# Side-chain swaps in a minibinder against human ribosomal protein uS9

The target was the human small ribosomal subunit protein uS9.

Target sequence: PSKGPLQSVQVFGRKKTATAVAHCKRGNGLIKVNGRPLEMIEPRTLQYKLLEPVLLLGKERFAGVDIRVRVKGGGHVAQIYAIRQSISKALVAYYQKYVDEASKKEIKDILIQYDRTLLVADPRRCESKKFGGPGARARYQKSYR

Starting binder: GREERIRKAAREMRKLLREIGLEEAARAIFVGEGKEPEESPSEILEVISEAIERIKKKYPDLSSVEILRALRELYENQ

The predicted pose of the binder on its target:
């Protein structure tokens, strides 16, 4: 079993223009964002969204690490999703580097099964309908008859 | 089939959360909408974790992820 205060990883989460950097090191289950504990994040309804990874993976998997996130850019919603992603990626990276591949794979599979955007950047969501493409000629008609 | 059992388990969990007064907290976690919960994040996390374990005792063939994803879908459709 490894020891030492230098067991750490750094990862990035991103949503639109919001960027979150998470530093995850061996610790006692601390999660902070911009120097503030999770309970102080505003808007308060959105702080509960950050509980999703903890619910999915269980407190036990987070109990051995401290995760500190710094976020900038974007609006409140985008920042929350960037933070959410950075926390998830940090735990996966920590387990890959300092625990084992099987435990890391288990965590990764759980997160992806629930919501891929916890680990993968949310691709731009196109509306269900396209405008102005080369093939839109006939459907452009104003009349529906 | 298995899909119907997952949905049944999720409906039972939603009913349990409603009975113990945590429906607003569940919306905040799974959908990111609704009124601000009165309970603290750590209190909510503990109670919901206990609730999922109770449901898994009735449905030992189902995983937590399956139940939680279906539960999220239920709240998204309300």
């Amino acid at each position: 079993p490894s020891k030492g205060p230098l067991q750490s990883v750094q990862v990035f989460g991103r949503k639109k223009t919001a960027t979150a950097v998470a530093h995850c090191k061996r610790g006692n289950g601390l999660i902070k964002v911009n120097g503030r504990p999770l309970e102080m994040i505003e808007p308060r309804t959105l702080q509960y969204k950050l509980l999703e990874p903890v619910l999915l993976l269980g407190k036990e998997r987070f109990a051995g690490v401290d995760i500190r996130v710094r976020v900038k850019g974007g609006g409140h919603v985008a920042q929350i999703y960037a933070i959410r992603q950075s926390i998830s990626k940090a735990l996966v990276a920590y387990y890959q580097k300092y625990v084992d591949e099987a435990s890391k794979k288990e965590i990764k599979d759980i997160l992806i099964q629930y919501d891929r955007t916890l680990l993968v950047a949310d691709p731009r969501r196109c509306e269900s309908k396209k405008f102005g493409g080369p093939g839109a000629r006939a459907r452009y008609q104003k009349s529906y008859r | 089939g298995r899909e119907e059992r997952i949905r049944k388990a999720a409906r039972e969990m939603r009913k349990l959360l409603r009975e113990i007064g945590l429906e607003e907290a569940a919306r905040a976690i799974f959908v990111g909408e609704g009124k601000e919960p009165e309970e603290s994040p750590s209190e909510i996390l503990e109670v919901i974790s206990e609730a999922i374990e109770r449901i898994k005792k009735k449905y030992p063939d189902l995983s937590s992820v399956e139940i939680l994803r279906a539960l999220r879908e239920l709240y998204e459709n309300q």

All structures and effects on binding were computed by a predictive model, and none was measured.

## Binder helix 2 and the target surface around Tyr48

The first mutant changed binder Arg18 to Lys and Ile29 to Val. Arg18 had no steady target contact, while Ile29 rested against target Tyr48, Leu51, Glu52 and Leu55. The modelled interaction was essentially unchanged, so the starting design remained the baseline. The shorter Val29 only grazed that patch, suggesting that a snug fit there was not essential.

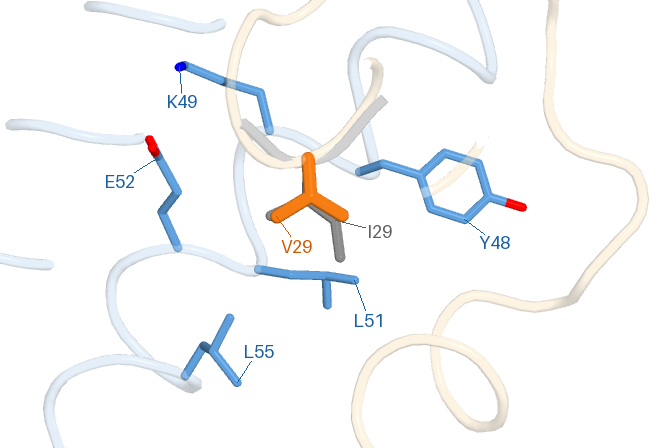
Binder Ile29 to Val beside target Tyr48, Leu51, Glu52 and Leu55, with the old side chain gray, the new one orange and target residues blue. Only one of the repeated predictions is pictured each time, with dashes for its possible hydrogen bonds; the description keeps to bonds found in a majority of the models.

Binder Ile29 to Lys was next combined with Pro37 to Trp and Glu66 to Ser. Like Ile29, Pro37 had lain against target Tyr48, while Glu66 skimmed target Gln113. This mutant was far less likely to bind, by the model. The binder shifted to another pose, with Trp37 meeting target Lys32 and Pro37 and the other new residues lacking steady contacts. A charge on a largely nonpolar patch, or loss of the rigid proline, may have upset the original fit.

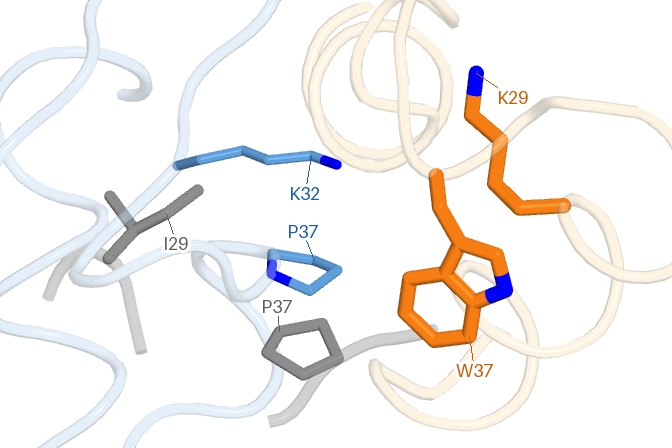
Binder Ile29 to Lys and Pro37 to Trp near target Lys32 and Pro37, with the old binder overlaid on the new pose.

Binder Ile29 to Tyr, alone, altered the same contact with the target's Tyr48 patch. It was predicted to be harmless but no improvement. Tyr29 leaned on target Thr45 and Tyr48, and the binder's loop gained backbone hydrogen bonds to target Arg44, perhaps offsetting the lost leucine contacts.

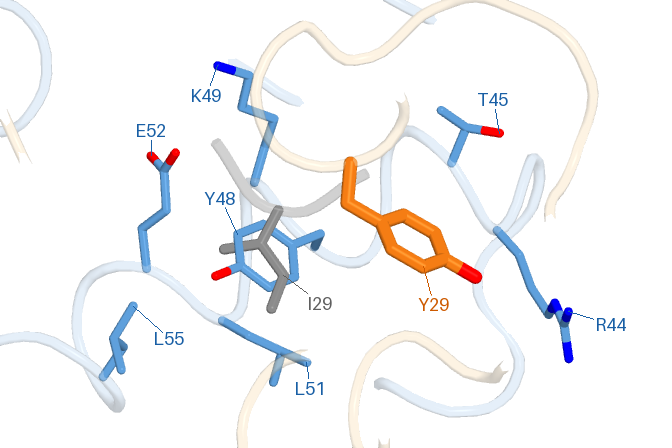
Binder Ile29 to Tyr among target Arg44, Thr45, Tyr48 and Leu55.

Binder Ala28 to Thr and Ile44 to Phe replaced residues that both touched target Tyr48. The pair was computed to be strongly unfavorable. The model could not place the binder reliably, possibly because the larger side chains crowded the tyrosine.

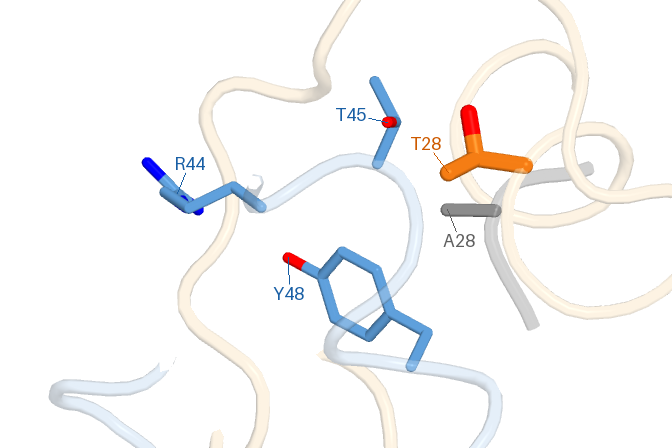
Binder Ala28 to Thr with target Arg44, Thr45 and Tyr48.

## Binder helices 3 and 4

One mutant joined binder Gly32 to Asp, Pro41 to Ile and Arg69 to Gln. Gly32 had brushed target Thr45, Leu46 and Lys49, and Pro41 sat against target Glu39, Tyr48 and Leu51. Arg69 hydrogen-bonded to the target's Gln113 backbone and touched its Tyr114. The modelled interaction became much weaker, with no dependable pose. Glycine and proline both shape the backbone, so losing either may have mattered, but no swap was isolated.

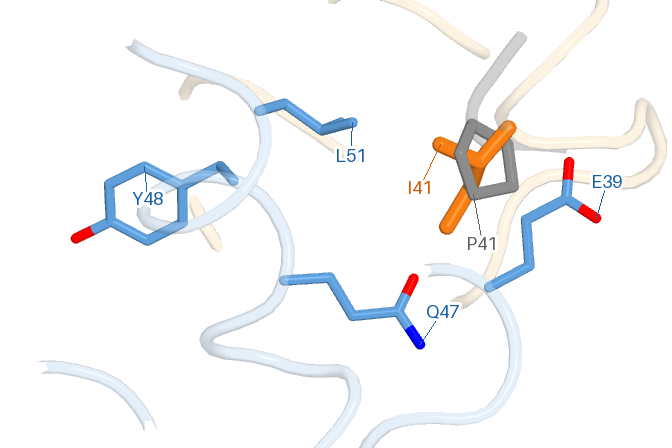
Binder Pro41 to Ile beside target Glu39, Gln47, Tyr48 and Leu51.

Binder Arg72 to Tyr replaced a residue that lay on target Tyr114, hydrogen-bonded to its backbone and formed a salt bridge with target Asp115. This single swap was predicted to be very harmful. The binder's placement became uncertain, probably because a rigid, neutral ring could not stand in for a flexible cation beside the aspartate.

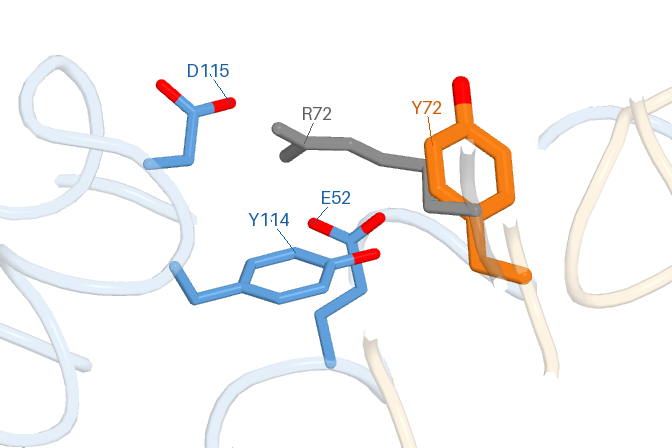
Binder Arg72 to Tyr with target Glu52, Tyr114 and Asp115.

Binder Arg72 to Lys came with Leu45 to Ala, which trimmed a side chain touching target Val54, Leu55 and Lys59. By the model, binding was about as likely as before, and the baseline stood. Ala45 touched target Leu51 instead. Lys72 kept the Tyr114 contact and paired with target Glu52 and Asp115, although close to the target's positive Lys49 and Arg84. Retaining the charge may explain why lysine was tolerated where tyrosine was not.

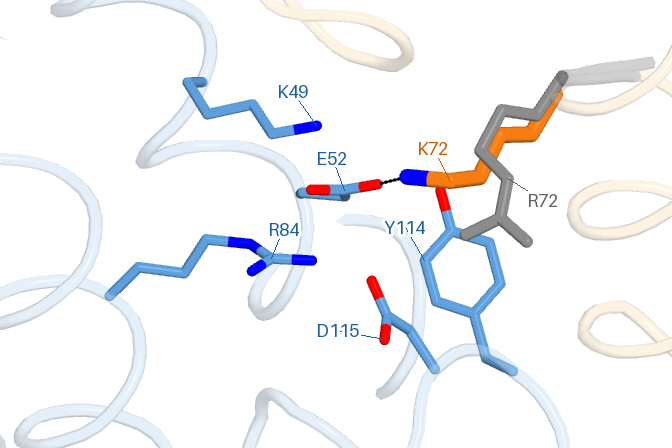
Binder Arg72 to Lys among target Lys49, Glu52, Arg84, Tyr114 and Asp115.

## Binder helices 1 and 2 and the central loop

Binder Ile20 to Leu, at a site without steady target contact, was paired with Ile29 to Val on the target's Tyr48 patch. The modelled interaction got stronger, and this mutant became the baseline. Leu20 stayed off the target, Val29 touched Tyr48, and binder Ile44 gained a contact with target Leu51. Since Val29 had brought no gain alongside Lys18, Leu20 may have adjusted the binder's internal packing, though it was not tested alone.

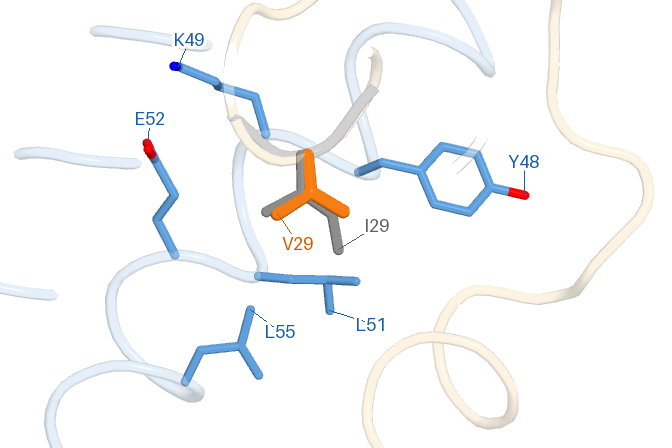
Binder Ile29 to Val facing target Tyr48, Lys49, Leu51, Glu52 and Leu55.

Binder Glu36 to Gln neutralized a loop residue lying against target Arg44. The swap was computed to be neutral and was not kept. Gln36 still touched Arg44, suggesting that this contact did not need a negative charge.

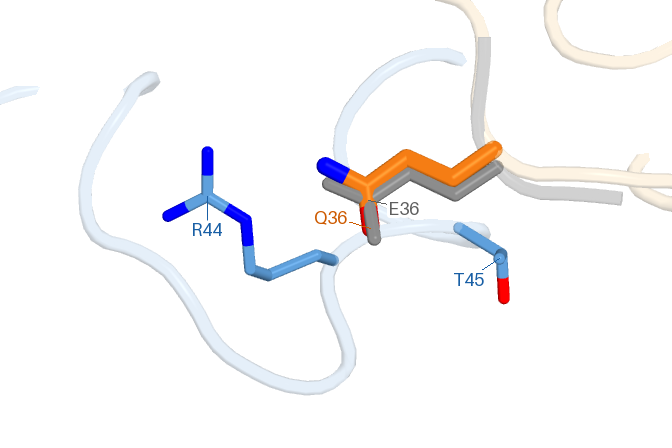
Binder Glu36 to Gln beside target Arg44 and Thr45.

Binder Gly32 to Phe, Ser40 to Val and Arg69 to Leu were made together. Gly32 and Ser40 had only skimmed the target helix bearing Tyr48, whereas Arg69 engaged target Gln113 and Tyr114. Binding became far less likely, by the model, and no reliable pose emerged. Bulkier residues may have distorted the loop, and leucine could not supply arginine's side-chain hydrogen bond.

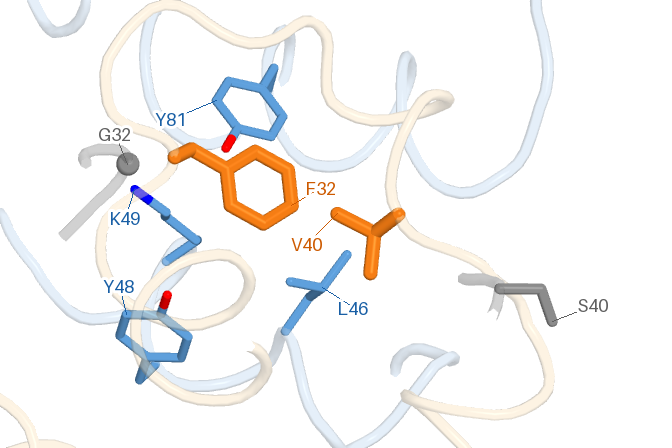
Binder Gly32 to Phe and Ser40 to Val with target Leu46, Tyr48, Lys49 and Tyr81, the old binder overlaid on the new pose.

Binder Glu39 to Gln changed a loop residue linked to target Tyr48 by a backbone hydrogen bond. It was predicted to be slightly helpful and entered the baseline. Gln39 kept the same bond, so the contacts did not explain the small gain.

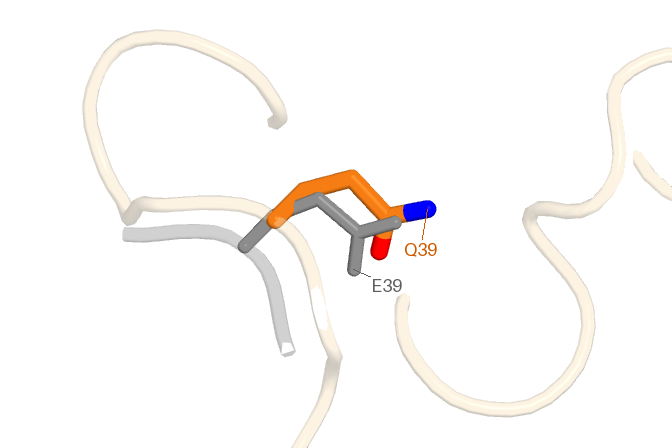
Binder Glu39 to Gln, with no target residue near enough to draw.

Binder Arg18 to Lys was then tested alone, at a helix 1 site lacking steady target contact. The modelled interaction held level, and the swap was dropped. Lys18 also stayed clear of the target, which probably accounted for the indifference.

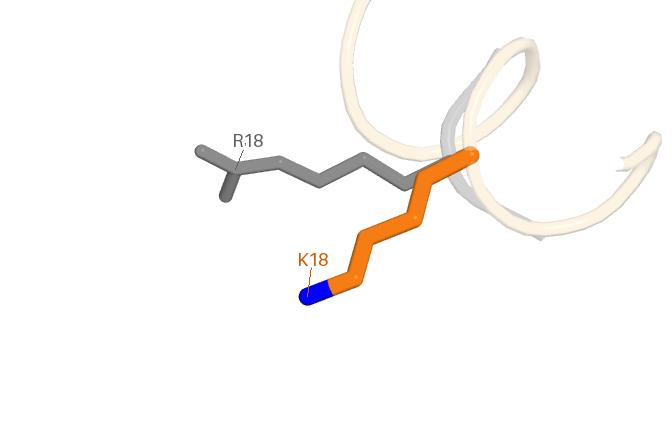
Binder Arg18 to Lys, with no target residue within drawing range.

## The target's Tyr48 and Tyr114 patches

Binder Val29 to Ile restored the starting residue where valine, in this baseline, only grazed the target's Tyr48 patch. The computed effect was negligible, and valine stayed. Ile29 made fuller contact with target Tyr48, Leu51 and Leu55, but that packing apparently added little by itself.

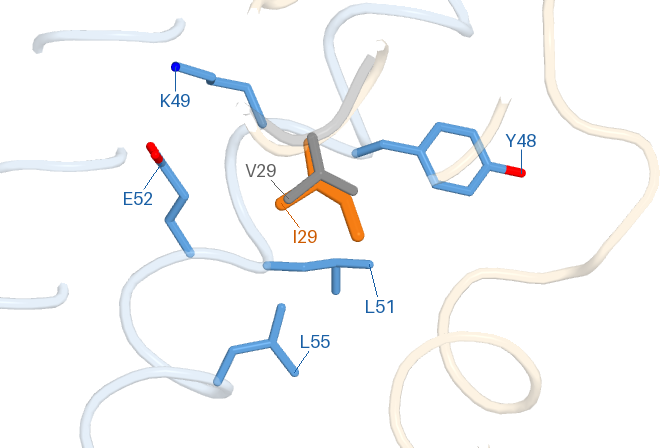
Binder Val29 to Ile against target Tyr48, Leu51, Glu52 and Leu55.

Binder Val29 to Ile was then combined with Ala28 to Leu and Arg72 to Lys. Ala28 had touched target Tyr48, and Arg72 had lain on target Tyr114 and bonded to its backbone. The combination was computed to be favorable and became the baseline. Leu28 spanned target Thr45 and Tyr48, while Ile29 filled its patch and made a backbone hydrogen bond to target Lys49. Lys72 formed salt bridges with target Glu52 and Asp115, despite positive neighbors. Broader packing and charge pairing may both have contributed, but no single swap could be credited.

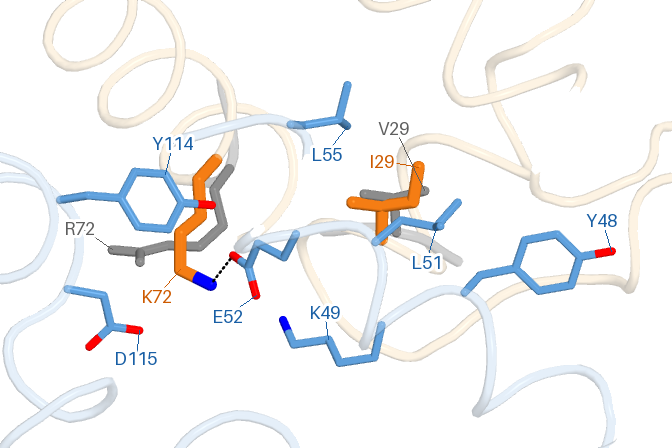
Binder Arg72 to Lys and Val29 to Ile with target Tyr48, Lys49, Glu52, Tyr114 and Asp115.

## The interface edge along binder helix 3

Binder Ser40 to Val altered the residue just before helix 3, which lightly touched target Tyr48. The modelled interaction weakened sharply, leaving no trustworthy pose. So faint a contact did not explain the loss. Serine often caps the start of a helix with its hydroxyl, and valine may have removed that support.

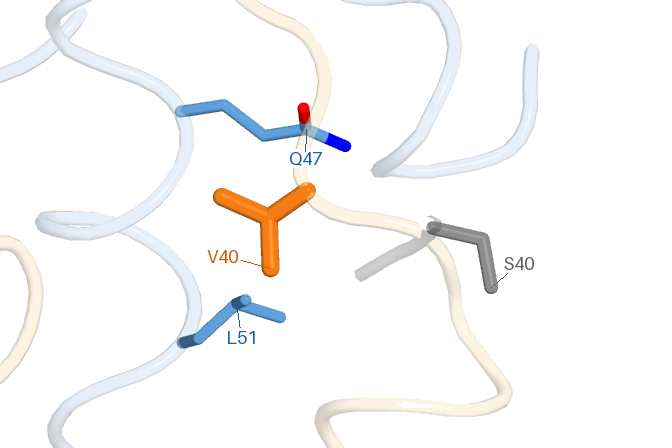
Binder Ser40 to Val near target Gln47 and Leu51.

Binder Ser49 to Ile was paired with Arg69 to Gln. Ser49 had grazed target Leu55, and Arg69 had engaged target Gln113 and Tyr114. The pair was predicted to be harmless, without benefit, and was not retained. Ile49 reached target Lys59, while Gln69 lost the Tyr114 contact but kept the hydrogen bond to the Gln113 backbone. A neutral donor therefore seemed adequate at position 69.

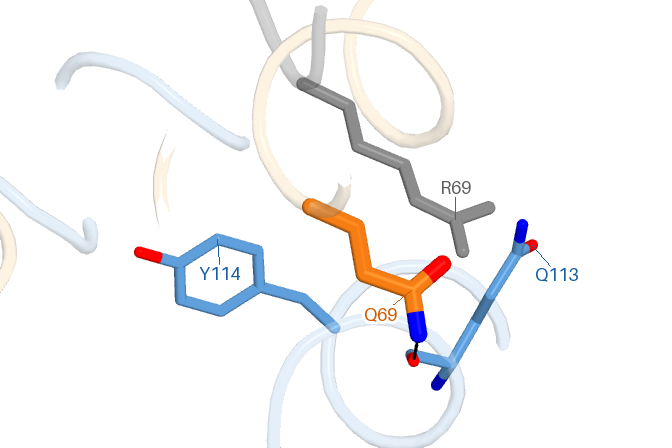
Binder Arg69 to Gln beside target Gln113 and Tyr114.

Binder Ser42 to Asn and Ile52 to Val changed residues in marginal contact with target Glu39 and Leu55, respectively. By the model, this mutant was about as likely to bind as the baseline, which was kept. Asn42 hydrogen-bonded to target Glu39, and Val52 had no steady contact. Losses elsewhere, including the backbone bond between binder Gln39 and target Tyr48, may have offset the new bond.

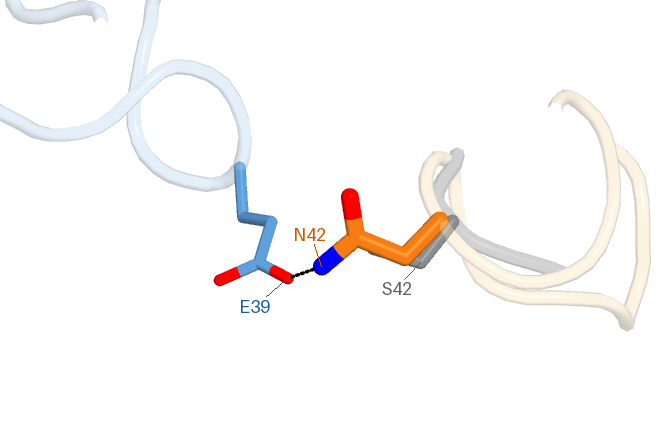
Binder Ser42 to Asn beside target Glu39.

## The whole interface

The best design differed from the start by Ile20 to Leu, Ala28 to Leu, Glu39 to Gln and Arg72 to Lys, with position 29 back at isoleucine. By the model, it was far more likely to bind than the starting design, and its interface was predicted with confidence.

Final binder: GREERIRKAAREMRKLLRELGLEEAARLIFVGEGKEPEQSPSEILEVISEAIERIKKKYPDLSSVEILRALKELYENQ

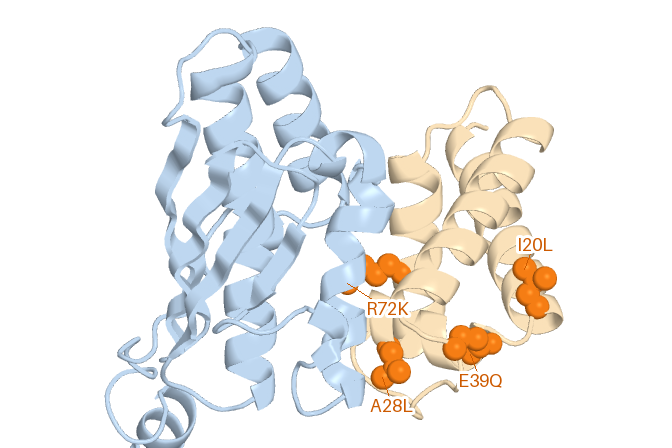
The final complex, with the target pale blue, the binder pale orange and side chains that differ from the start as orange spheres.

The predictions favored nonpolar coverage of target Tyr48, Leu51 and Leu55, supplied by binder Leu28, Ile29, Pro37, Pro41, Ile44, Leu45 and Ile48 and supported by backbone hydrogen bonds to target Tyr48 and Lys49. Binder position 29 accepted Ile, Val or Tyr. Around target Tyr114, the preferred binder offered nonpolar Val65 and Leu68, a hydrogen-bond donor at 69, and a flexible cation at 72 within reach of target Glu52 and Asp115.

The clearest swaps to avoid, by the model, were binder Arg72 to Tyr and Ser40 to Val. Replacing binder Gly32, Pro37 or Pro41, or introducing Thr28, Lys29, Phe44, Ser66 or Leu69, was tested only in combinations, so the large predicted losses there argued for caution without singling out a residue.